# Mutating a nanobody against a Thoeris anti-defense 2-like protein

The starting design is a 124-residue nanobody set against a Thoeris anti-defense 2-like domain-containing protein from *Ligilactobacillus murinus*. The target sequence may be just one domain of that protein.

Target: MNIQQATRGASLNIQLGMRRKFWRKDKLVLKPTNTQNCTEMYREGKILSSRWNPNAEDLTANDWEVCAINAEENV

Starting design: QVQLVESGGGLVQAGDSLRVSCAGSGFDFDNSILGWFRQAPGKEREFVASILDDDTPNYADSVRGRFTISRDNAESMMYLQMNSLKPEDTAVYYCAAFDFDGEDGDSPGTYDYWGQGTQVTVSS

Modelled complex:
Amino acid sequence: MNIQQATRGASLNIQLGMRRKFWRKDKLVLKPTNTQNCTEMYREGKILSSRWNPNAEDLTANDWEVCAINAEENV
Amino acid sequence: QVQLVESGGGLVQAGDSLRVSCAGSGFDFDNSILGWFRQAPGKEREFVASILDDDTPNYADSVRGRFTISRDNAESMMYLQMNSLKPEDTAVYYCAAFDFDGEDGDSPGTYDYWGQGTQVTVSS
């Protein structure tokens, strides 16, 4: 996905976020918001920072994916 | 033509189990986020569960531990296994899909396609 579609998907519920495919190994997840925190950055479900700033490669990337901010236990 | 068709609703007693199904067609089912929503009379539609393309589930707090969402991409089917049903679970259950290749969404946080719903009634 591009960043626009990933942002739409990450906003479907509060448990979802988005990442670049190669961020999987670092367990980094973004949560786009309409709050003062803008886009929040999480690692392993814990907030690392607010107001994440993309570079040009992030804005034009096509390897964005929707993912969970926290791993849930399946029932 | 995109279609989502729910089935498997019915009348059950508290403590019973029920499985509802959603058949999807007319879009790339494998490249989607799928969801279950429900609406009780006089209430707003509420999130129940969602499932990513990699089978990662997410649940509302009110159903976590009792409900299990799953998908079968080969058959273009989504399921909701509902265990330990309560009268509060009485609602029309809707399936929804977010298409990764969708062209019509400018708004964050909206599903692209919706089914017509199936009624689940849990008597005490």

Nothing here has been assayed: all structures and binding outcomes are a model's predictions. Residues are numbered sequentially along each chain, without an antibody numbering scheme.

The binder's CDR3 loop lies along a target helix. Its Phe98 rests against target Gln5, Arg8, Gly9 and Leu12, its Asp112 forms a salt bridge with Arg8, and its backbone hydrogen-bonds to Gln5 and Arg8. From CDR1, Ile33 meets target Leu12 and Val66. CDR2 covers the neighboring strands and loops, with Leu52 against target Leu16, Val66 and Cys67, and Ser50 bonded to target Asn13.

Each candidate is built from the best design so far and compared with it.

## 1. F98W

With F98W in CDR3, the binder is predicted to underperform the starting design. Tryptophan keeps the contacts with target Arg8, Gly9 and Leu12 but lets go of Gln5. Binder Asp99 also loses its backbone bond to Gln5, while Gly109 and Asp112 lose their links to Arg8. The larger ring probably nudges the loop out of position.

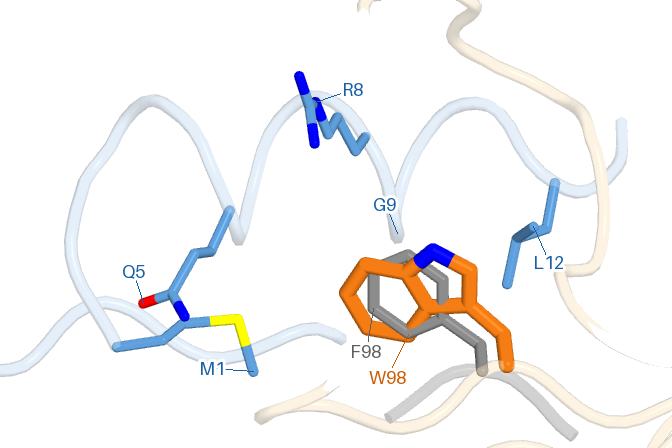
F98W beside target Gln5, Arg8, Gly9 and Leu12, with the old side chain gray, the new one orange and target residues blue. Only one of the repeated predictions is pictured each time, with dashes for its possible hydrogen bonds; the text counts only contacts that most of the models share.

## 2. G105K

The computed effect of G105K on binding is detrimental. This CDR3 glycine only grazes target Gln4 and Arg8, whereas lysine lies against Arg8, and binder Phe98 and Asp99 lose their hold on Gln5. Like charges side by side may be unwelcome, and the loop may also need glycine's freedom to bend.

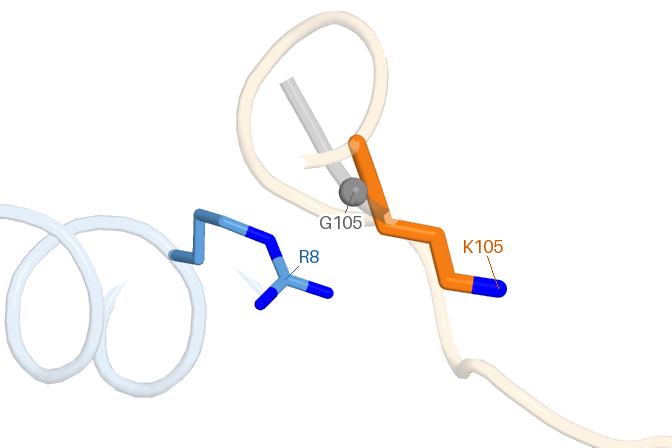
G105K next to target Arg8.

## 3. G109Q

Introduced into the starting design, G109Q produces a loss in predicted binding. The CDR3 glycine makes a backbone-to-backbone hydrogen bond with target Arg8. Glutamine gives that up and leans on target Ser11, suggesting that a side chain here holds the two backbones apart.

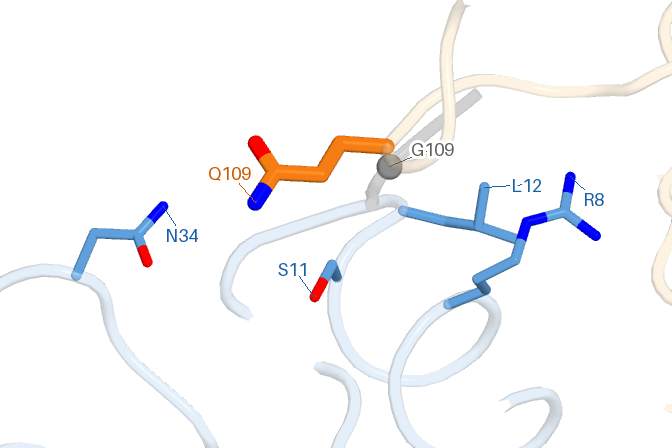
G109Q with target Arg8, Ser11, Leu12 and Asn34.

## 4. F100Y

In a word, the prediction for F100Y is worse. Either ring at this CDR3 position rests on target Met1, and tyrosine adds a backbone hydrogen bond to target Gln5. However, binder Phe98 and Asp99 lose their own contacts with Gln5, which looks like a poor exchange.

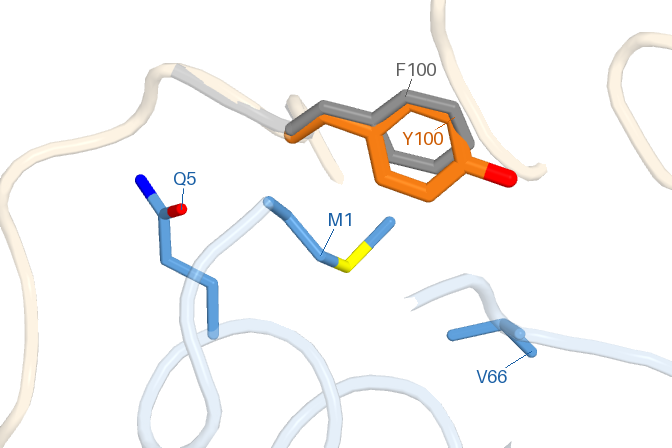
F100Y with target Met1, Gln5 and Val66.

## 5. F98E

With F98E in place, the binder is expected to fall far short of the starting design. Phenylalanine covers the target helix from Gln5 to Leu12, but the glutamate candidate cannot be placed reliably, so its contacts are unknown. A likely cost is putting a charge where a nonpolar ring lies against the target.

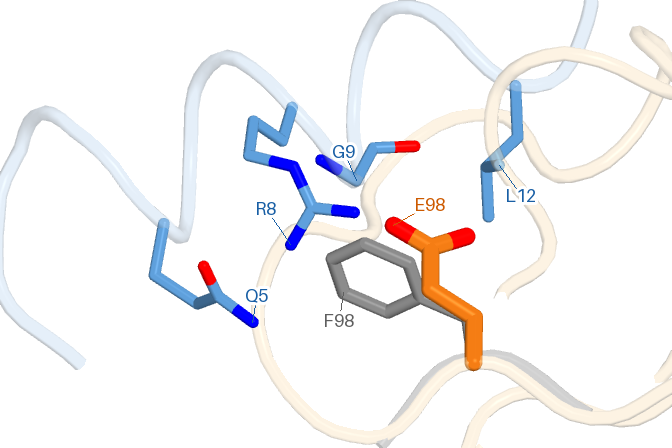
F98E laid onto the earlier design's pose, with target Gln5, Arg8, Gly9 and Leu12.

## 6. G105P

The modelled effect of G105P is strongly detrimental. Glycine sits at the edge of target Gln4 and Arg8, and the proline candidate has no dependable structure to compare. Since lysine also does worse here and proline restricts the backbone much more, CDR3 probably needs flexibility at this point.

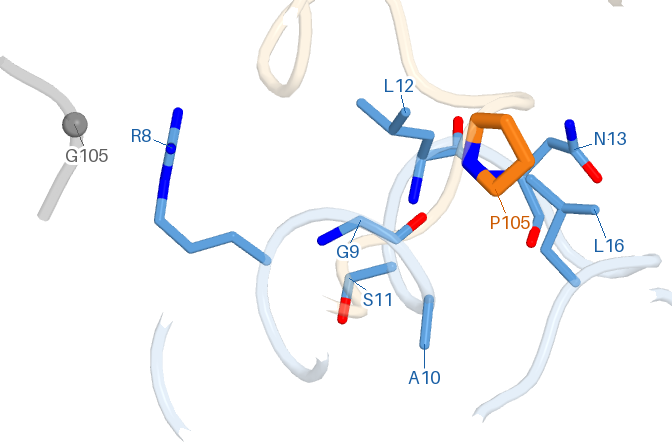
G105P superimposed on the earlier design's pose, near target Arg8, Ser11, Leu12 and Asn13.

## 7. P108G

Putting P108G into CDR3 lowers predicted binding. Proline brushes target Arg8 and Ser11, while glycine makes no lasting contact. Elsewhere, binder Phe98 and Asp99 release target Gln5, and binder Tyr59 loses its backbone bond to target Glu72. Glycine may leave this part of the loop too loose.

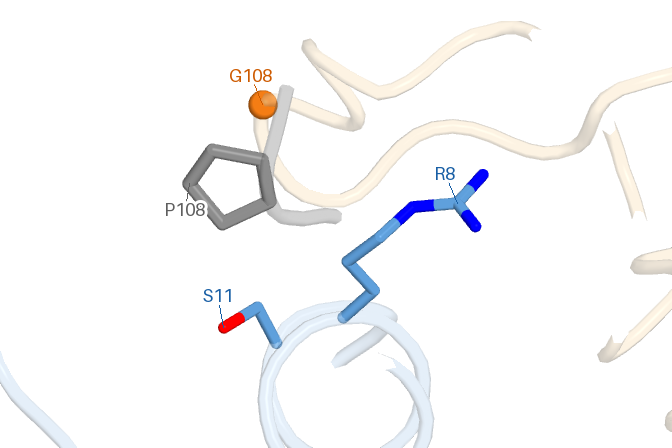
P108G beside target Arg8 and Ser11.

## 8. T56F

The short verdict on T56F is that predicted binding gets worse. This CDR2 threonine has only a glancing contact with target Ala68, and phenylalanine finds no stable partner. Binder Phe100 picks up target Val66, but Leu52 loses it, and binder Pro57 and Tyr59 lose their links to target Asn74 and Gln15, respectively. The bulky ring seems to unsettle CDR2.

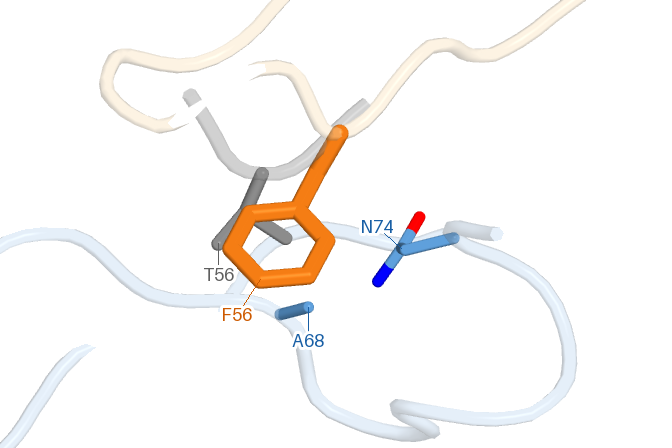
T56F with target Ala68 and Asn74.

## 9. N58T

With N58T in CDR2, the binder is predicted to outperform the starting design. Asparagine lies against target Gln15. Threonine keeps that contact, reaches target Leu16 and hydrogen-bonds to target Asn13, although binder Tyr59 loses its bond to target Glu72.

Threonine carries both a hydroxyl and a methyl group, which plausibly suits a patch where polar side chains adjoin a leucine. This candidate becomes the best design so far, and N58T is carried forward.

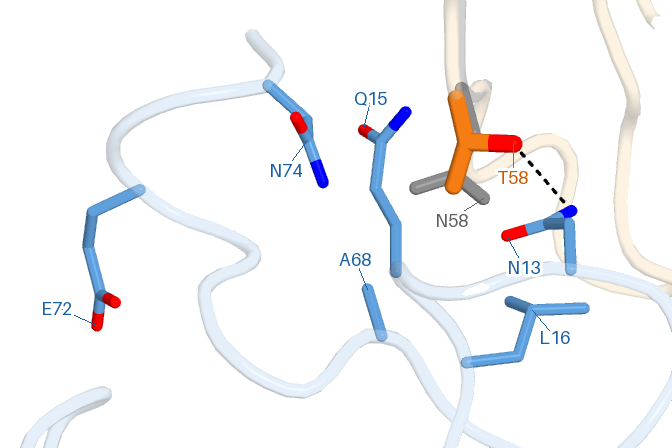
N58T among target Asn13, Gln15 and Leu16.

## 10. F98W on the N58T design

On this background, the predicted effect of F98W is strongly detrimental. Tryptophan now touches the same target residues as phenylalanine, Gln5 included. Yet binder Asp99 and Gly109 again lose their backbone bonds to Gln5 and Arg8, and Thr58 loses its bond to target Asn13. The extra bulk apparently fits only at the expense of surrounding hydrogen bonds, and Phe98 stays.

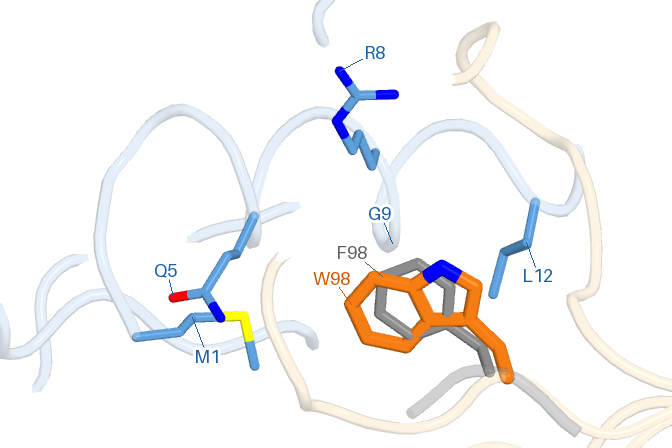
F98W with target Met1, Gln5, Arg8, Gly9 and Leu12.

## 11. P57T, Y59S and T110L

Introduced together, P57T, Y59S and T110L produce a large loss in computed binding. In CDR2, Thr57 drops proline's faint contact with target Asn74, while Ser59 keeps the backbone bond to target Gln15. In CDR3, Thr110 skims target Arg8 and Leu12 in the N58T design, and leucine skims only Leu12.

Binder Asp104 gains a salt bridge to Arg8, and Phe100 bonds to target Gln5 as Phe98 and Asp99 lose it. No single mutation can be blamed, and none is kept.

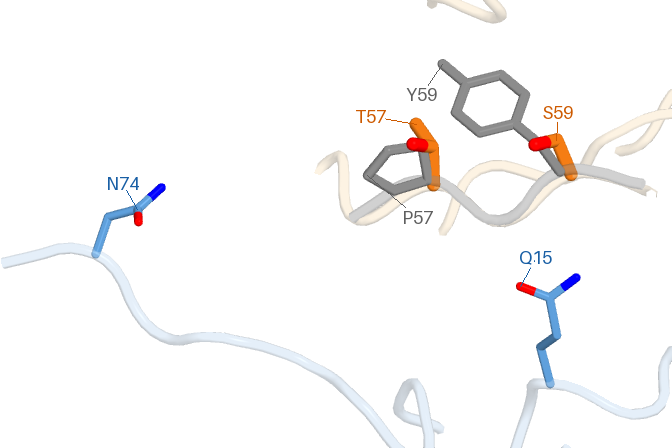
Y59S and P57T with target Gln15 and Asn74.

## 12. L52F

Summed up briefly, the prediction for L52F is far worse. This CDR2 leucine nestles against Leu16, Val66 and Cys67 on the target's strands. With phenylalanine, no trustworthy placement of the binder emerges. Both side chains are hydrophobic, so the likelier problem is the size and shape of the rigid ring.

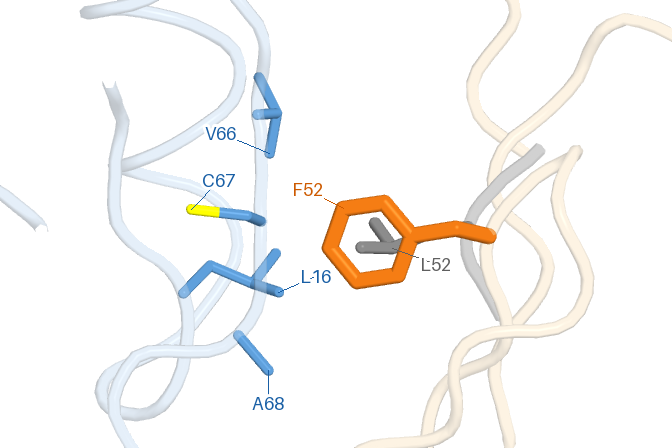
L52F with target Leu16, Val66, Cys67 and Ala68.

## 13. D104E

Carrying D104E, the binder roughly matches the best design so far in predicted binding. The CDR3 aspartate has no persistent target contact, and the longer glutamate only just reaches target Arg8. Keeping the same charge at the fringe of the interface seems to change little, so Asp104 stays.

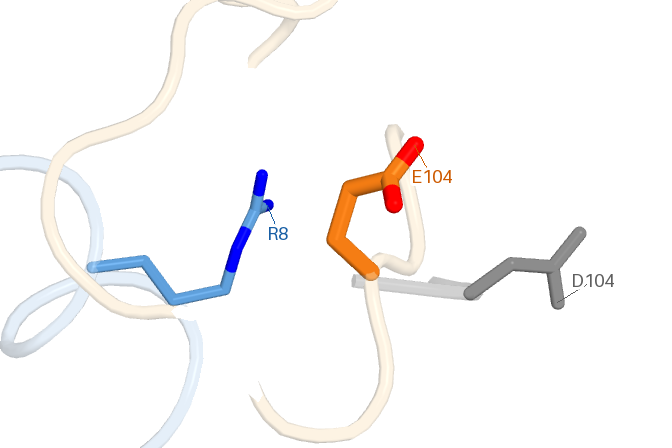
D104E near target Arg8.

## 14. G102T

The effect of G102T on modelled binding is unfavorable. In the N58T design, this CDR3 glycine makes a backbone hydrogen bond to target Gln5, whereas threonine merely brushes Gln5 and Arg8. Binder Phe100 bonds to Gln5 instead, and Phe98 and Asp99 lose it. A branched side chain may block the loop shape that glycine allows.

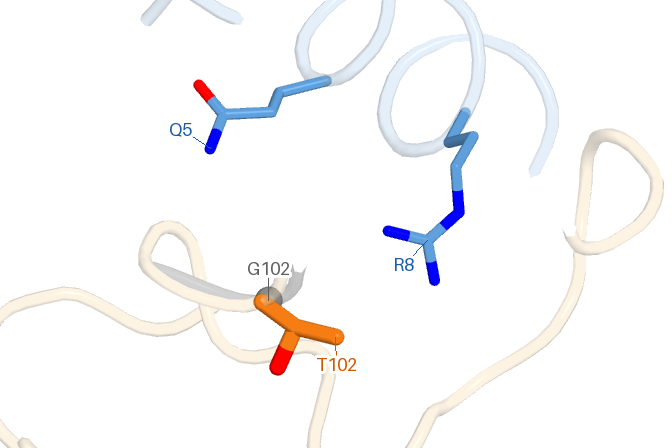
G102T beside target Gln5 and Arg8.

## 15. D106G

Added to the best design so far, D106G produces a gain in predicted binding. Despite its negative charge, this CDR3 aspartate has no regular contact with target Arg8 or anything else on the target. Glycine forms a backbone hydrogen bond to Arg8, perhaps because it can adopt a turn that is harder for aspartate. D106G joins N58T and is carried forward.

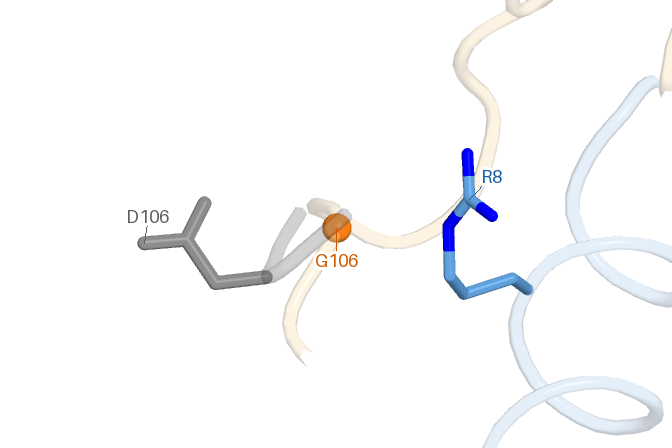
D106G with target Arg8.

## 16. P108L

One word covers the prediction for P108L: neutral. Proline makes light contact with target Arg8 and Ser11, while leucine settles against Thr7 and Ser11 on the same helix. The fuller contact brings no clear benefit, possibly because it is offset by losing proline's rigidity. This candidate is not adopted.

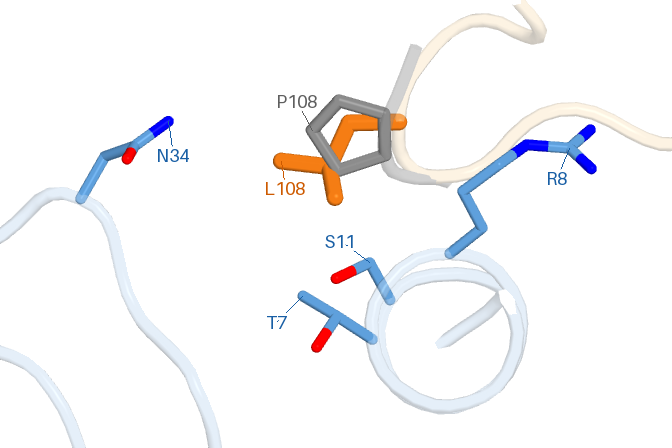
P108L with target Thr7, Arg8, Ser11 and Asn34.

## 17. T56N

With T56N in place, the binder is predicted to trail the best design so far. Threonine grazes target Ala68 and Asn74, and asparagine only Ala68. As with T56F, binder Leu52 loses target Val66. That such different replacements share this loss suggests threonine helps hold CDR2 in shape.

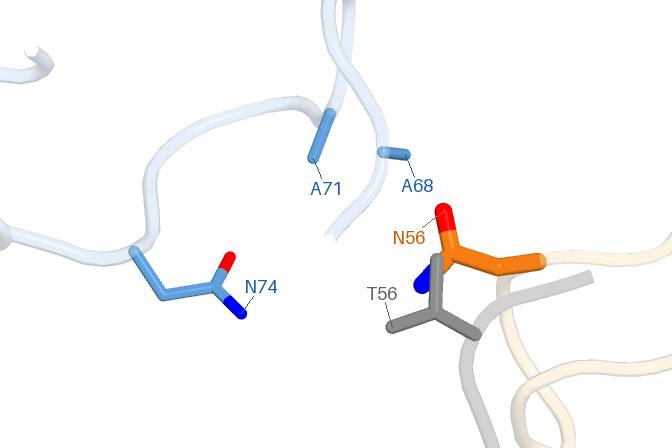
T56N near target Ala68, Ala71 and Asn74.

## 18. D99L, S107D and P108L

The combined effect of D99L, S107D and P108L on predicted binding is favorable. All lie in CDR3. Leu99 preserves aspartate's backbone bond to target Gln5. Asp107 turns serine's passing contact with target Arg8 into a backbone hydrogen bond, and its negative charge may suit that arginine. Leu108 again trades proline's light touch for a seat against target Thr7 and Ser11.

P108L alone is about neutral, so the gain probably involves at least one of the other mutations, but their shares cannot be separated. All three are carried forward.

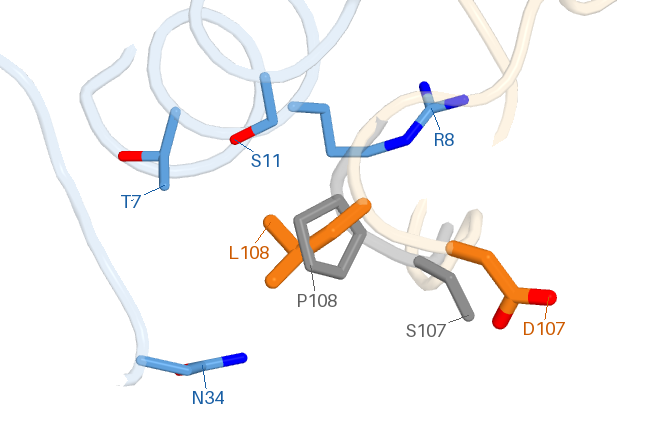
P108L and S107D with target Thr7, Arg8, Ser11 and Asn34.

## 19. G109L

Introduced into the best design so far, G109L reduces computed binding. Like glutamine earlier, leucine contacts target Ser11 and forfeits glycine's bond to the backbone of target Arg8. Neighboring binder Thr110 also loses its hydrogen bonds to Arg8. Polar or nonpolar, a sizable side chain here appears to push CDR3 off the helix.

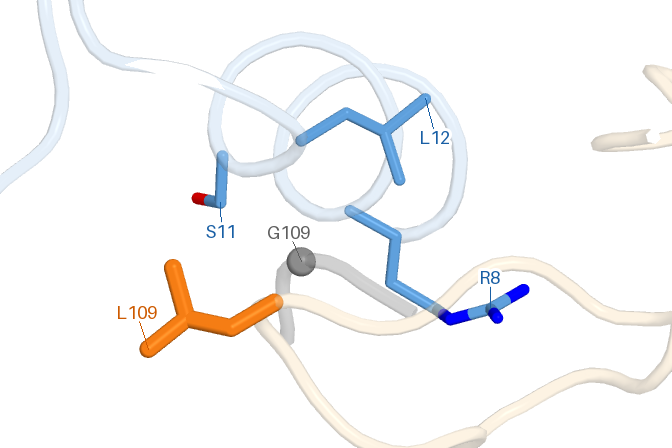
G109L beside target Arg8, Ser11 and Leu12.

## The final design

The best design overall is candidate 18, which carries N58T, D99L, D106G, S107D and P108L. It is predicted to bind far better than the starting design, and its interface is modelled with confidence.

Final sequence: QVQLVESGGGLVQAGDSLRVSCAGSGFDFDNSILGWFRQAPGKEREFVASILDDDTPTYADSVRGRFTISRDNAESMMYLQMNSLKPEDTAVYYCAAFLFDGEDGGDLGTYDYWGQGTQVTVSS

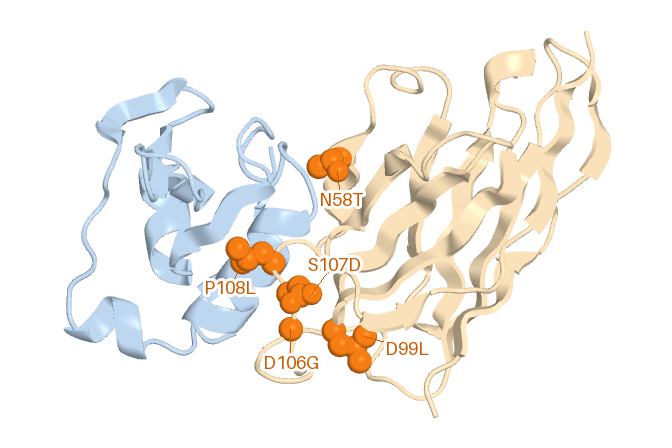
The whole final complex, with the target pale blue, the binder pale orange and side chains that differ from the start as orange spheres.

## What this target wants from a binder

The predictions favor closely fitted hydrophobic anchors: binder Phe98 on the target helix and Leu52 against target Leu16, Val66 and Cys67. At binder position 58 they prefer threonine, which can both hydrogen-bond to target Asn13 and lie against Gln15 and Leu16. Thr56 appears to support that side of the interface despite touching little itself.

They also favor a CDR3 that offers its backbone to target Gln5 and Arg8. In the final design, binder Leu99 bonds to Gln5, while Gly106, Asp107, Gly109 and Thr110 gather around Arg8 and Asp112 supplies a salt bridge. Glycine is the best residue tried at binder positions 102, 105, 106 and 109, whereas position 108 does better with proline or leucine.

The predictions argue against enlarging either anchor, putting a negative charge at position 98, swapping Phe100 for tyrosine or crowding Gly109. Be wary of any new contact that costs binder Phe98 and the position 99 backbone their hold on target Gln5, because every candidate that loses that hold is predicted to bind worse.